# Nanobody mutations at the interface with a Crp/Fnr family regulator

The target was a bacterial Crp/Fnr family transcriptional regulator.

Target sequence: MSLSIKNRTNLIKRTQLFSSLTDFELDQLVNKMVVKQYKKNETILYEEDTNEYMYIILLGKVKVVRTTEDGKEIILAIHQSGSFFGEMSLIDGKTAPASVIATEDSLISIISKTDFFAIIFSQNKITKNLLEILCDRLRKSWDTIQLLNFNNAAQRTKMLFLMLADEYGEKTPEGIILNIKLTHQDISDMTGLTRETVTRVIDKFQKNKEITILKDKYIRLGSNFLQKDLNVLT

Starting nanobody, numbered sequentially along the chain: QVQLQESGGGLVQPGGSLRLSCAASGTFDRDNSLGWYRQAPGKERELVASINGQRDTLYAESVEGRFTISRDNVKNTLYLQMNSLKPEDTAMYYCRDLGGTSWGQGTQVTVSS

Predicted complex (target, then binder):
């Protein structure tokens, strides 16, 4: 499949990483990219493999996962169009720190290690943007560590929803809609709770009118849910 | 499972226009990417156009500038406006939620003099 160069350039221009490039620089970058298709549930990058590429999502979604000793997946991140992955092993020279799996049919631009460093070192602005993105990802990792240290299932789930609201939230007069659709299994994998426990917590939040499940199955956080966001941490 | 119903295909002369529609029995997931695919006789299905939850679009090089994809989340409908049609565009056209696994029956587009 041959993608329009104009479309690829427009998507890359909107990313935080490359938003500071001129149209000429974007065109040069896009010409170095190879686009590959991945089917839903296909693994793009395996934990502990050698990786010599950076991946940029043009279309679709991926989840970043680690597998525990007992075979349970833990979801570390979900990335959509405009996000990237695979950069850590390029920067530090180590193997891939996690597996990356497509959660829908996806089109992904692939940049070689050589081209990645050529672009990064040619432009201080791109290097600054990369550092800022990595800092944000590090801060999110610390929030996840805090989440996993809660013993209370409702506290874990609440913190996850507040983190999702920060990243995917749409403000409305009735509250914040989480514009990401997650199954109870996905929430289980993000919180370390069982799927059954997640179901019970969600039911409790609905009964207390702290959240609403909309007709299209998206979650809306009520104002009373947001006002209680950090009280339980003290 | 969401059922998909494509419509709007037909026979058209080269240079003509058609507008395809795709209705879903349920709701499209707001954050999922949606796409139009086509399959010409003896060929594999290929992605023609896609639109994500933020309304960013992608087009195959062969249709860029001629086709426009759009989505209406209120009406739960995906559209493909096809202008300046060529005989090479002759195919069965399918819509799809890229996070799903099912295909509709498709709608035939035939571009012939």
């Amino acid at each position: 499949m041959s993608l329009s160069i104009k479309n690829r350039t427009n998507l890359i221009k909107r990313t935080q990483l490359f938003s500071s490039l001129t149209d000429f620089e974007l065109d040069q970058l896009v010409n170095k990219m190879v686009v590959k298709q991945y089917k839903k549930n296909e693994t793009i990058l395996y934990e502990e493999d050698t990786n010599e590429y950076m991946y940029i999502i043009l279309l679709g979604k991926v989840k970043v996962v680690r597998t525990t000793e007992d075979g349970k997946e833990i979801i570390l991140a979900i990335h959509q169009s405009g996000s990237f992955f695979g950069e850590m092993s390029l920067i530090d020279g180590k193997t891939a720190p996690a597996s990356v799996i497509a959660t829908e049919d996806s089109l992904i631009s692939i940049i070689s290690k050589t081209d990645f460093f050529a672009i990064i070192f040619s432009q201080n602005k791109i290097t600054k943007n990369l550092l800022e993105i990595l800092c944000d990802r590090l801060r999110k990792s610390w929030d996840t560590i805090q989440l996993l240290n809660f013993n209370n299932a409702a506290q874990r789930t609440k913190m996850l929803f507040l983190m999702l609201a920060d990243e995917y939230g749409e403000k409305t007069p009735e509250g914040i809609i989480l514009n990401i659709k997650l199954t109870h299994q996905d929430i289980s994998d993000m919180t370390g709770l069982t799927r059954e426990t997640v179901t019970r917590v969600i039911d409790k939040f609905q009964k207390n009118k702290e959240i609403t499940i909309l007709k299209d199955k998206y979650i809306r956080l009520g104002s009373n849910f947001l006002q209680k966001d950090l009280n339980v941490l003290t | 499972q969401v059922q998909l119903q494509e419509s709007g295909g037909g026979l058209v002369q080269p240079g003509g226009s058609l507008r395809l529609s795709c209705a879903a029995s349920g709701t499209f997931d707001r954050d999922n990417s949606l796409g139009w695919y086509r399959q010409a006789p003896g060929k594999e299905r290929e992605l023609v156009a896609s639109i994500n939850g933020q309304r960013d679009t992608l087009y195959a090089e062969s249709v860029e500038g001629r086709f426009t994809i759009s989505r209406d989340n209120v009406k739960n409908t995906l559209y493909l406006q096809m202008n300046s049609l060529k005989p090479e565009d002759t195919a069965m056209y399918y819509c799809r939620d890229l996070g799903g696994t099912s295909w509709g029956q498709g709608t035939q587009v035939t571009v012939s003099s």

All structures and binding effects described here were predicted by computation rather than measured.

## CDR1 and CDR2 around target L59 and E104

The first step introduced N52T into CDR2, where the asparagine had only grazed target S81. In the prediction, the variant looked like a better binder than the starting design, and it became the current lead. Threonine lay lightly against both S81 and L59 of the target, while binder Q54 gained a hydrogen bond to target Q80. The added methyl group may have suited this partly nonpolar spot.

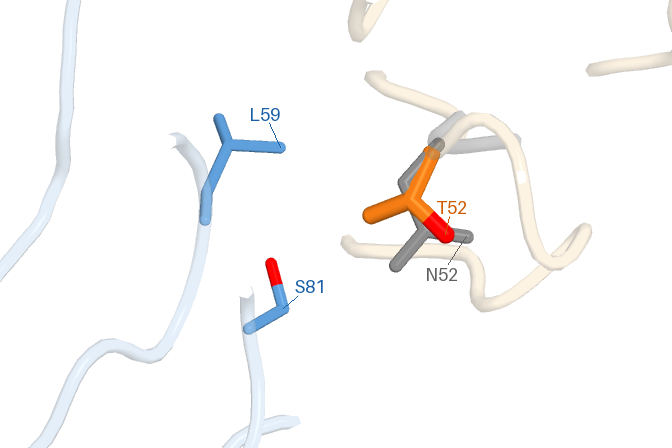
Binder N52T beside target L59 and S81, with the old side chain gray, the new one orange and target residues blue, as in all close-ups. Dashes in these pictures mark polar contacts in a single prediction; the description keeps to bonds found in a majority of the models.

Next came S33N+Y59F. In CDR1, S33 had rested against target L59 and hydrogen-bonded to E104 through both side chain and backbone, while Y59 of CDR2 had engaged target S4 and N7. Versus the current lead, the variant was predicted to be the weaker binder. N33 lost the backbone bond to E104, and F59 retained only the backbone bond to N7. Either loss could have been responsible.

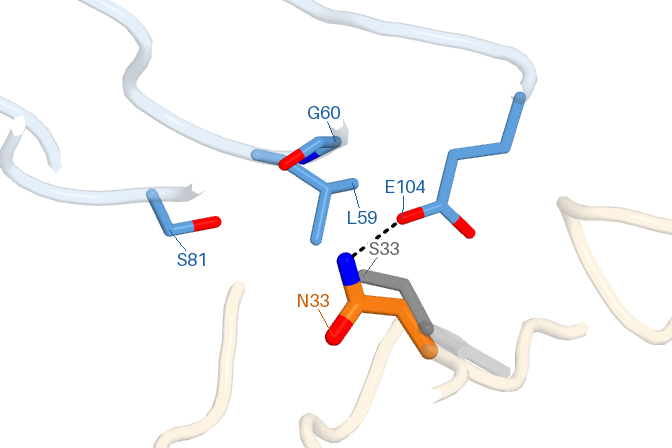
Binder S33N with target L59, G60, S81 and E104.

R30V+S33V replaced the same serine along with a CDR1 arginine that had formed a salt bridge with target D216, hydrogen-bonded to N179 and leaned on Y218. Engineered into the current lead, the pair greatly loosened predicted binding. No reliable bound arrangement emerged, plausibly because valine could supply neither the arginine's charge nor the serine's hydroxyl.

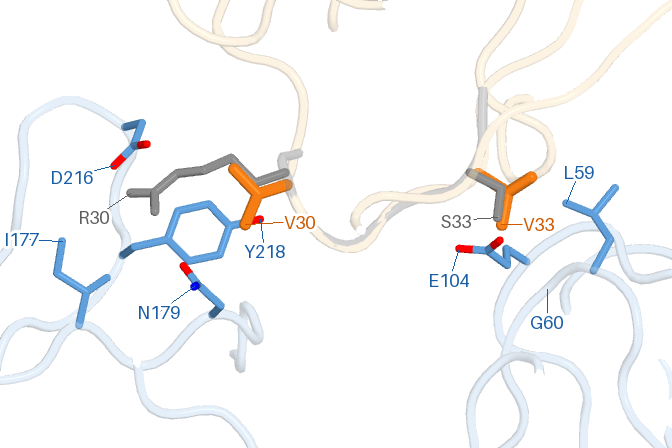
Binder R30V+S33V, laid onto the earlier design's pose, with target L59, E104, N179, D216 and Y218.

S33T then altered the serine facing target L59 and E104 on its own. The change seemed to hurt predicted binding badly. Threonine preserved both bonds to E104 but lost touch with L59, and the nanobody shifted, forming new contacts while breaking those from binder N32 to target K61 and binder D56 to target R14. The site apparently had little room for anything larger than serine.

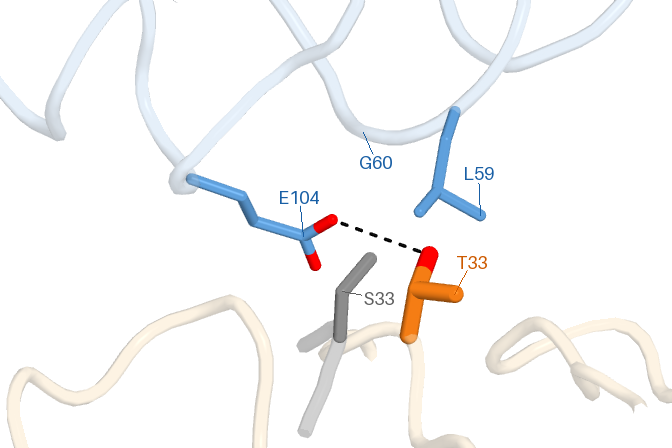
Binder S33T with target L59, G60 and E104.

Q54V+L58I changed two CDR2 residues: the glutamine bonded to target Q80, and a leucine nestled among target L3, N7, L58 and L59. The variant looked like a better binder in the model and became the current lead. V54 only brushed Q80 and S81, whereas I58 met the target's M1, L3, L11 and L59. Binder Y37 also gained a hydrogen bond to target D105, although binder Y59 lost its bond to target S4. Isoleucine may have fitted the hydrophobic patch better, but the two mutations could not be credited separately.

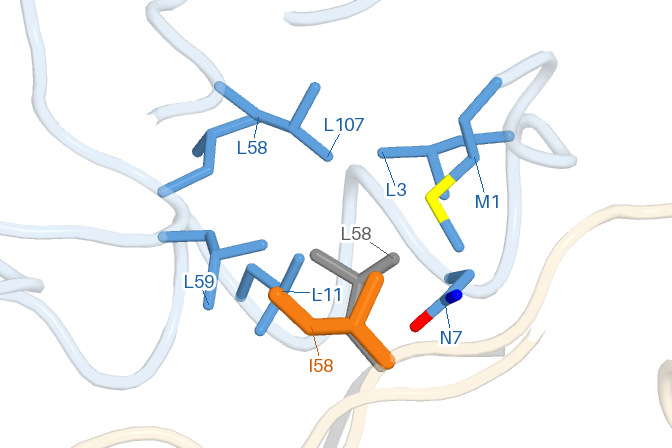
Binder L58I among target M1, L3, N7, L11, L58, L59 and L107.

In N32E+G100K, the CDR1 asparagine had hydrogen-bonded to target K61, and the CDR3 glycine had been marginally in touch with target K40. Versus the current lead, this variant was probably the weaker binder. E32 gave up the K61 bond and lay against target E104, while K100 remained peripheral. Repulsion between the two glutamates was a likely contributor.

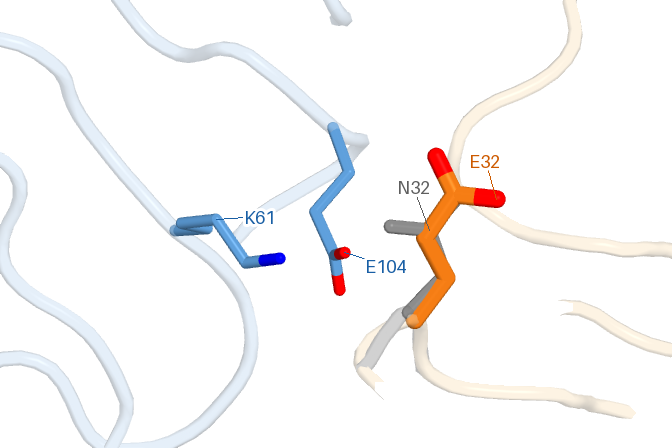
Binder N32E with target K61 and E104.

## CDR2 and CDR3 at the target's R14 helix and D105 loop

D56N+T57P altered adjacent CDR2 positions. D56 had formed a salt bridge with target R14, while T57 had skimmed N7, L11 and R14 on the same helix. Built into the current lead, the mutations sharply loosened predicted binding. The complex could not be modelled with confidence, perhaps because of the lost charge, proline's constraint on the backbone, or both.

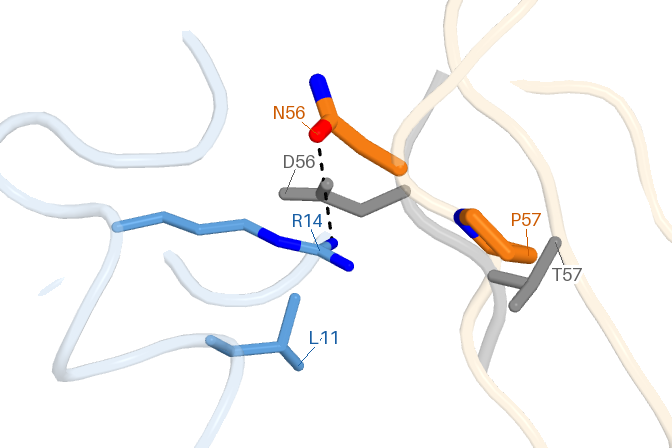
Binder D56N+T57P near target L11 and R14.

D56N+T101S again replaced the partner of target R14, this time alongside a CDR3 threonine at the fringe of target K40. The change seemed to hurt greatly in the prediction. Once more there was no dependable pose. Because T101 had made so little contact, suspicion fell on neutralizing D56, though that mutation was not isolated.

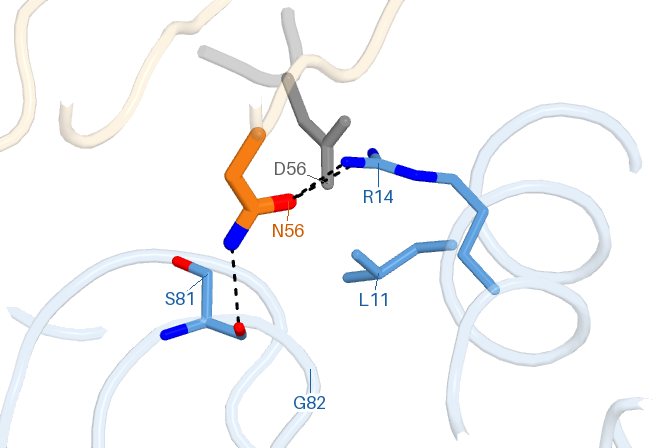
Binder D56N with target L11, R14, S81 and G82.

L98V shortened a CDR3 leucine that had lain against target L59 and D105 and shared a backbone hydrogen bond with D105. The variant looked like a far worse binder than the current lead in the model. Its placement on the target was uncertain. Valine, shorter and branched closer to the backbone, may have failed to reach L59 or disturbed the pairing with D105.

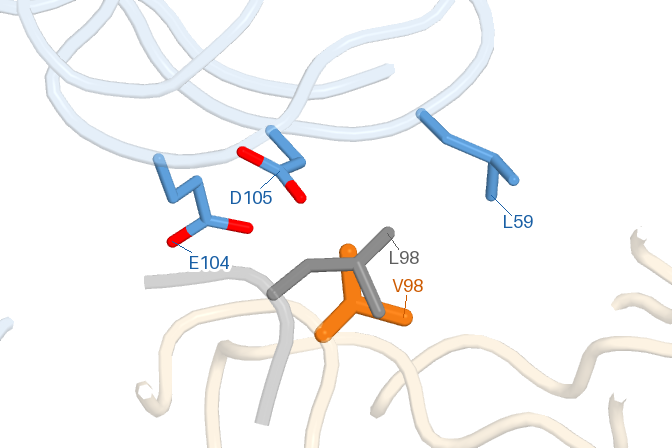
Binder L98V with target L59, E104 and D105.

T57P was then made alone, at the threonine that had skimmed the target helix. Versus the current lead, it was predicted to be much the weaker binder. No trustworthy pose was found, which the threonine's faint contacts did not explain. Proline lacks a backbone NH and may have distorted the strand carrying binder D56 and I58.

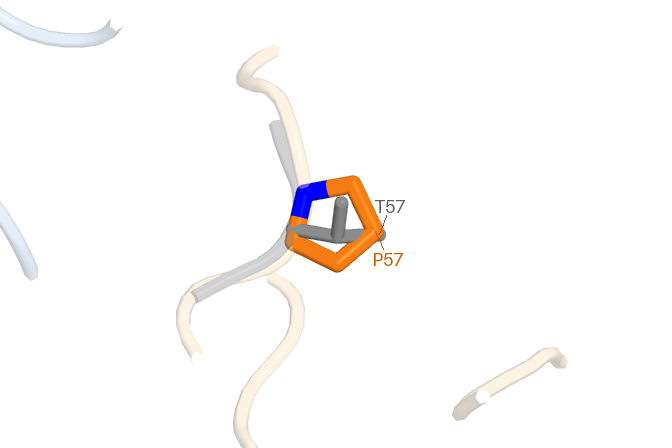
Binder T57P laid onto the earlier design's pose, with no target residue close enough to be drawn.

T52N+I58L restored two starting residues. T52 had by now settled against target L59 and S81, and I58 against target M1, L3, L11 and L59. Introduced into the current lead, the reversions greatly loosened modelled binding. N52 merely grazed S81, binder L58 exchanged M1 and L3 for N7, and the bond from binder Y37 to target D105 disappeared. Since V54 was still present, the result suggested that T52, I58 or both mattered to the earlier gains.

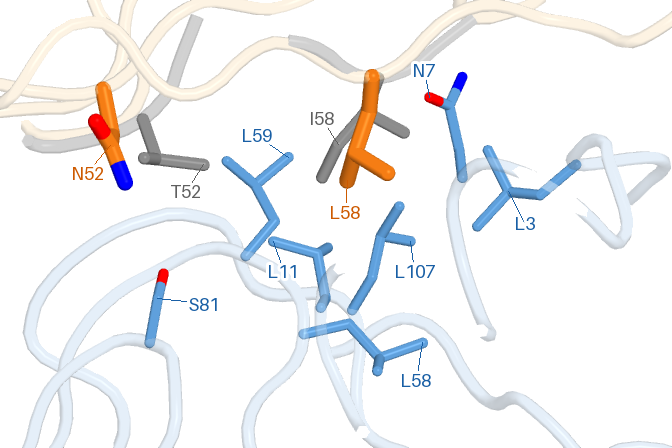
Binder T52N+I58L with target L3, N7, L11, L58, L59, S81 and L107.

D56T replaced only the aspartate paired with target R14. The change seemed to hurt predicted binding severely. Threonine scarcely reached L11 or R14, and distant contacts also vanished, including the bond from binder R30 to target N179. Together with both D56N variants, this suggested that the salt bridge helped position the whole nanobody.

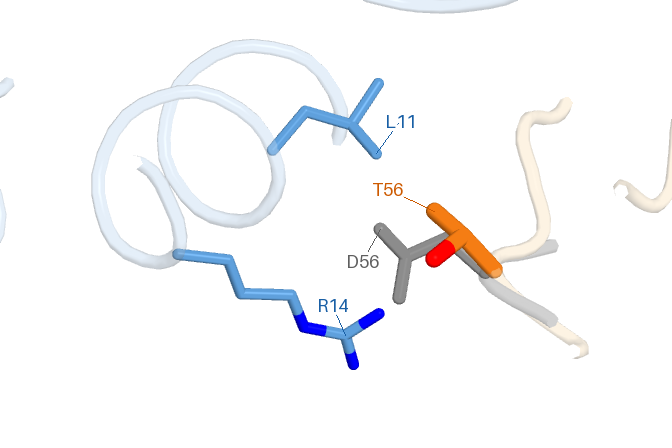
Binder D56T with target L11 and R14.

## CDR1 along target K61, D216 and Y218

D31N+T52R changed the threonine at target L59 and S81 together with a CDR1 aspartate. That aspartate had formed a salt bridge with target K61, touched I180 and hydrogen-bonded to Y218 and the K181 backbone. The variant looked like a far worse binder in the prediction. N31 kept a bond to Y218 but lost K61 and K181, and R52 made only glancing contact with target Q80. Both the missing charge and the arginine's bulk were plausible causes.

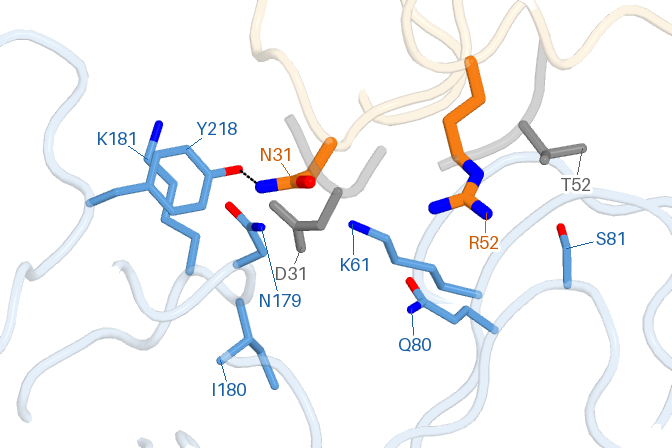
Binder D31N+T52R with target K61, Q80, S81, N179, I180, K181 and Y218.

R30M+Y59I replaced the arginine engaging target N179, D216 and Y218, and the tyrosine whose backbone bonded to target N7. Versus the current lead, the variant was expected to be much the weaker binder. M30 still held Y218 but lost the polar links to N179 and D216, whereas I59 retained the N7 bond. This pointed to the arginine's charged head, although a contribution from Y59I could not be excluded.

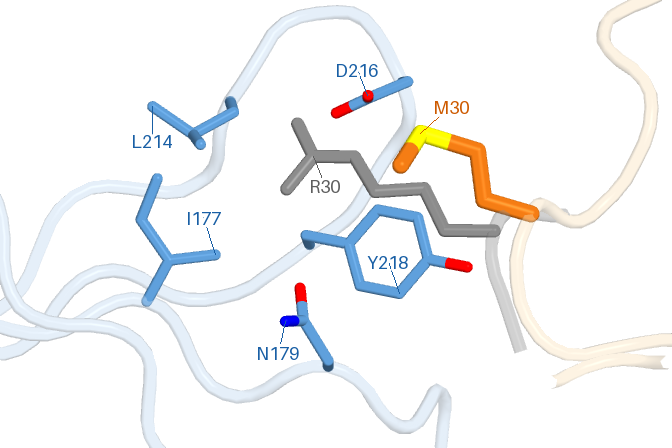
Binder R30M with target I177, N179, L214, D216 and Y218.

N32D+G99S involved the asparagine bonded to target K61 and a CDR3 glycine whose backbone bonded to target K40. Engineered into the current lead, the pair greatly loosened computed binding. S99 kept its bond, but D32 left K61, binder D31 lost its salt bridge to that lysine, and binder R30 lost its bonds to target N179 and Y218. As with N32E, an acid near target E104 may have been unfavorable, though neither mutation was tested alone.

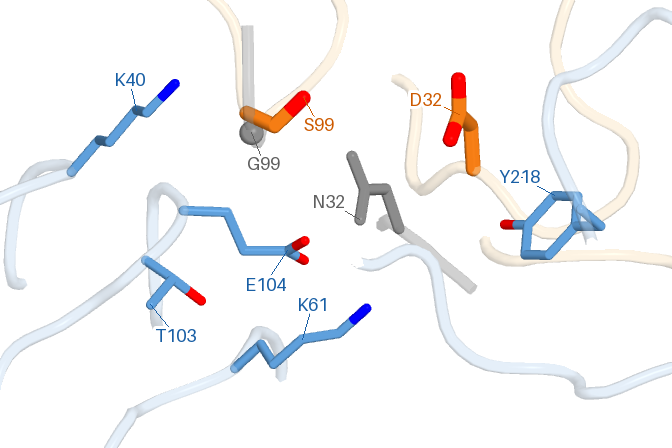
Binder N32D+G99S with target K40, K61, T103, E104 and Y218.

T27G+G100K combined the replacement of a CDR1 threonine resting on target D216 with that of the glycine near target K40. The change seemed to help predicted binding, and the variant became the current lead. G27 made no stable target contact and K100 stayed peripheral, so the contacts did not explain the gain. It did suggest that N32E had been the liability in the earlier pairing with G100K.

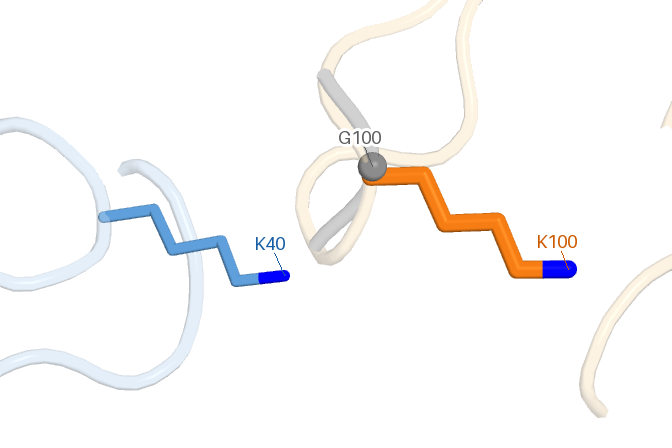
Binder G100K beside target K40.

## The interface as a whole

The best design carried T27G+N52T+Q54V+L58I+G100K. It was predicted to bind far better than the starting nanobody, with a confidently modelled interface.

Final sequence: QVQLQESGGGLVQPGGSLRLSCAASGGFDRDNSLGWYRQAPGKERELVASITGVRDTIYAESVEGRFTISRDNVKNTLYLQMNSLKPEDTAMYYCRDLGKTSWGQGTQVTVSS

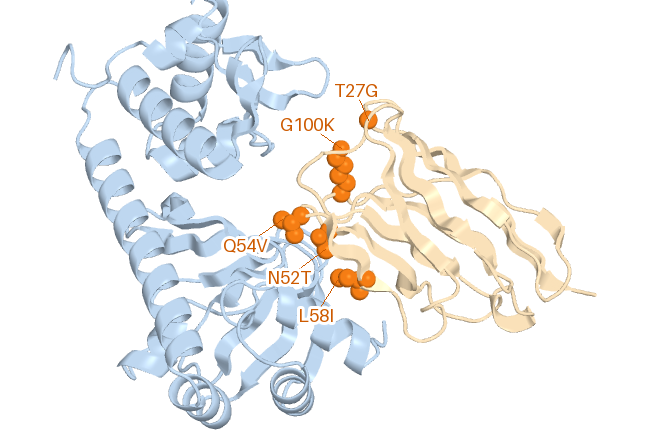
The whole final complex, with the target pale blue, the binder pale orange and side chains that differ from the start shown as orange spheres.

The predictions favored a hydrophobic center surrounded by matched charges. At the center, binder I58 covered target M1, L3, L11 and L59, while a compact T52 and a full-length L98 also met L59. Around it, the preferred binder residues were aspartate at 56 for target R14, arginine at 30 for D216, and aspartate at 31 for K61. Further salt bridges, from binder D29 to target K181 and binder R96 to target D105, were present but never varied.

Near target K61 and E104, the models favored a neutral asparagine at binder position 32 and a small serine at 33. Among the binder changes tried, they argued against enlarging S33, shortening L98, placing proline at 57 and removing the charge of D56. Less certainly, because these mutations came only in pairs, they also disfavored an acid at 32, a bulky residue at 52 and neutral replacements for R30 or D31.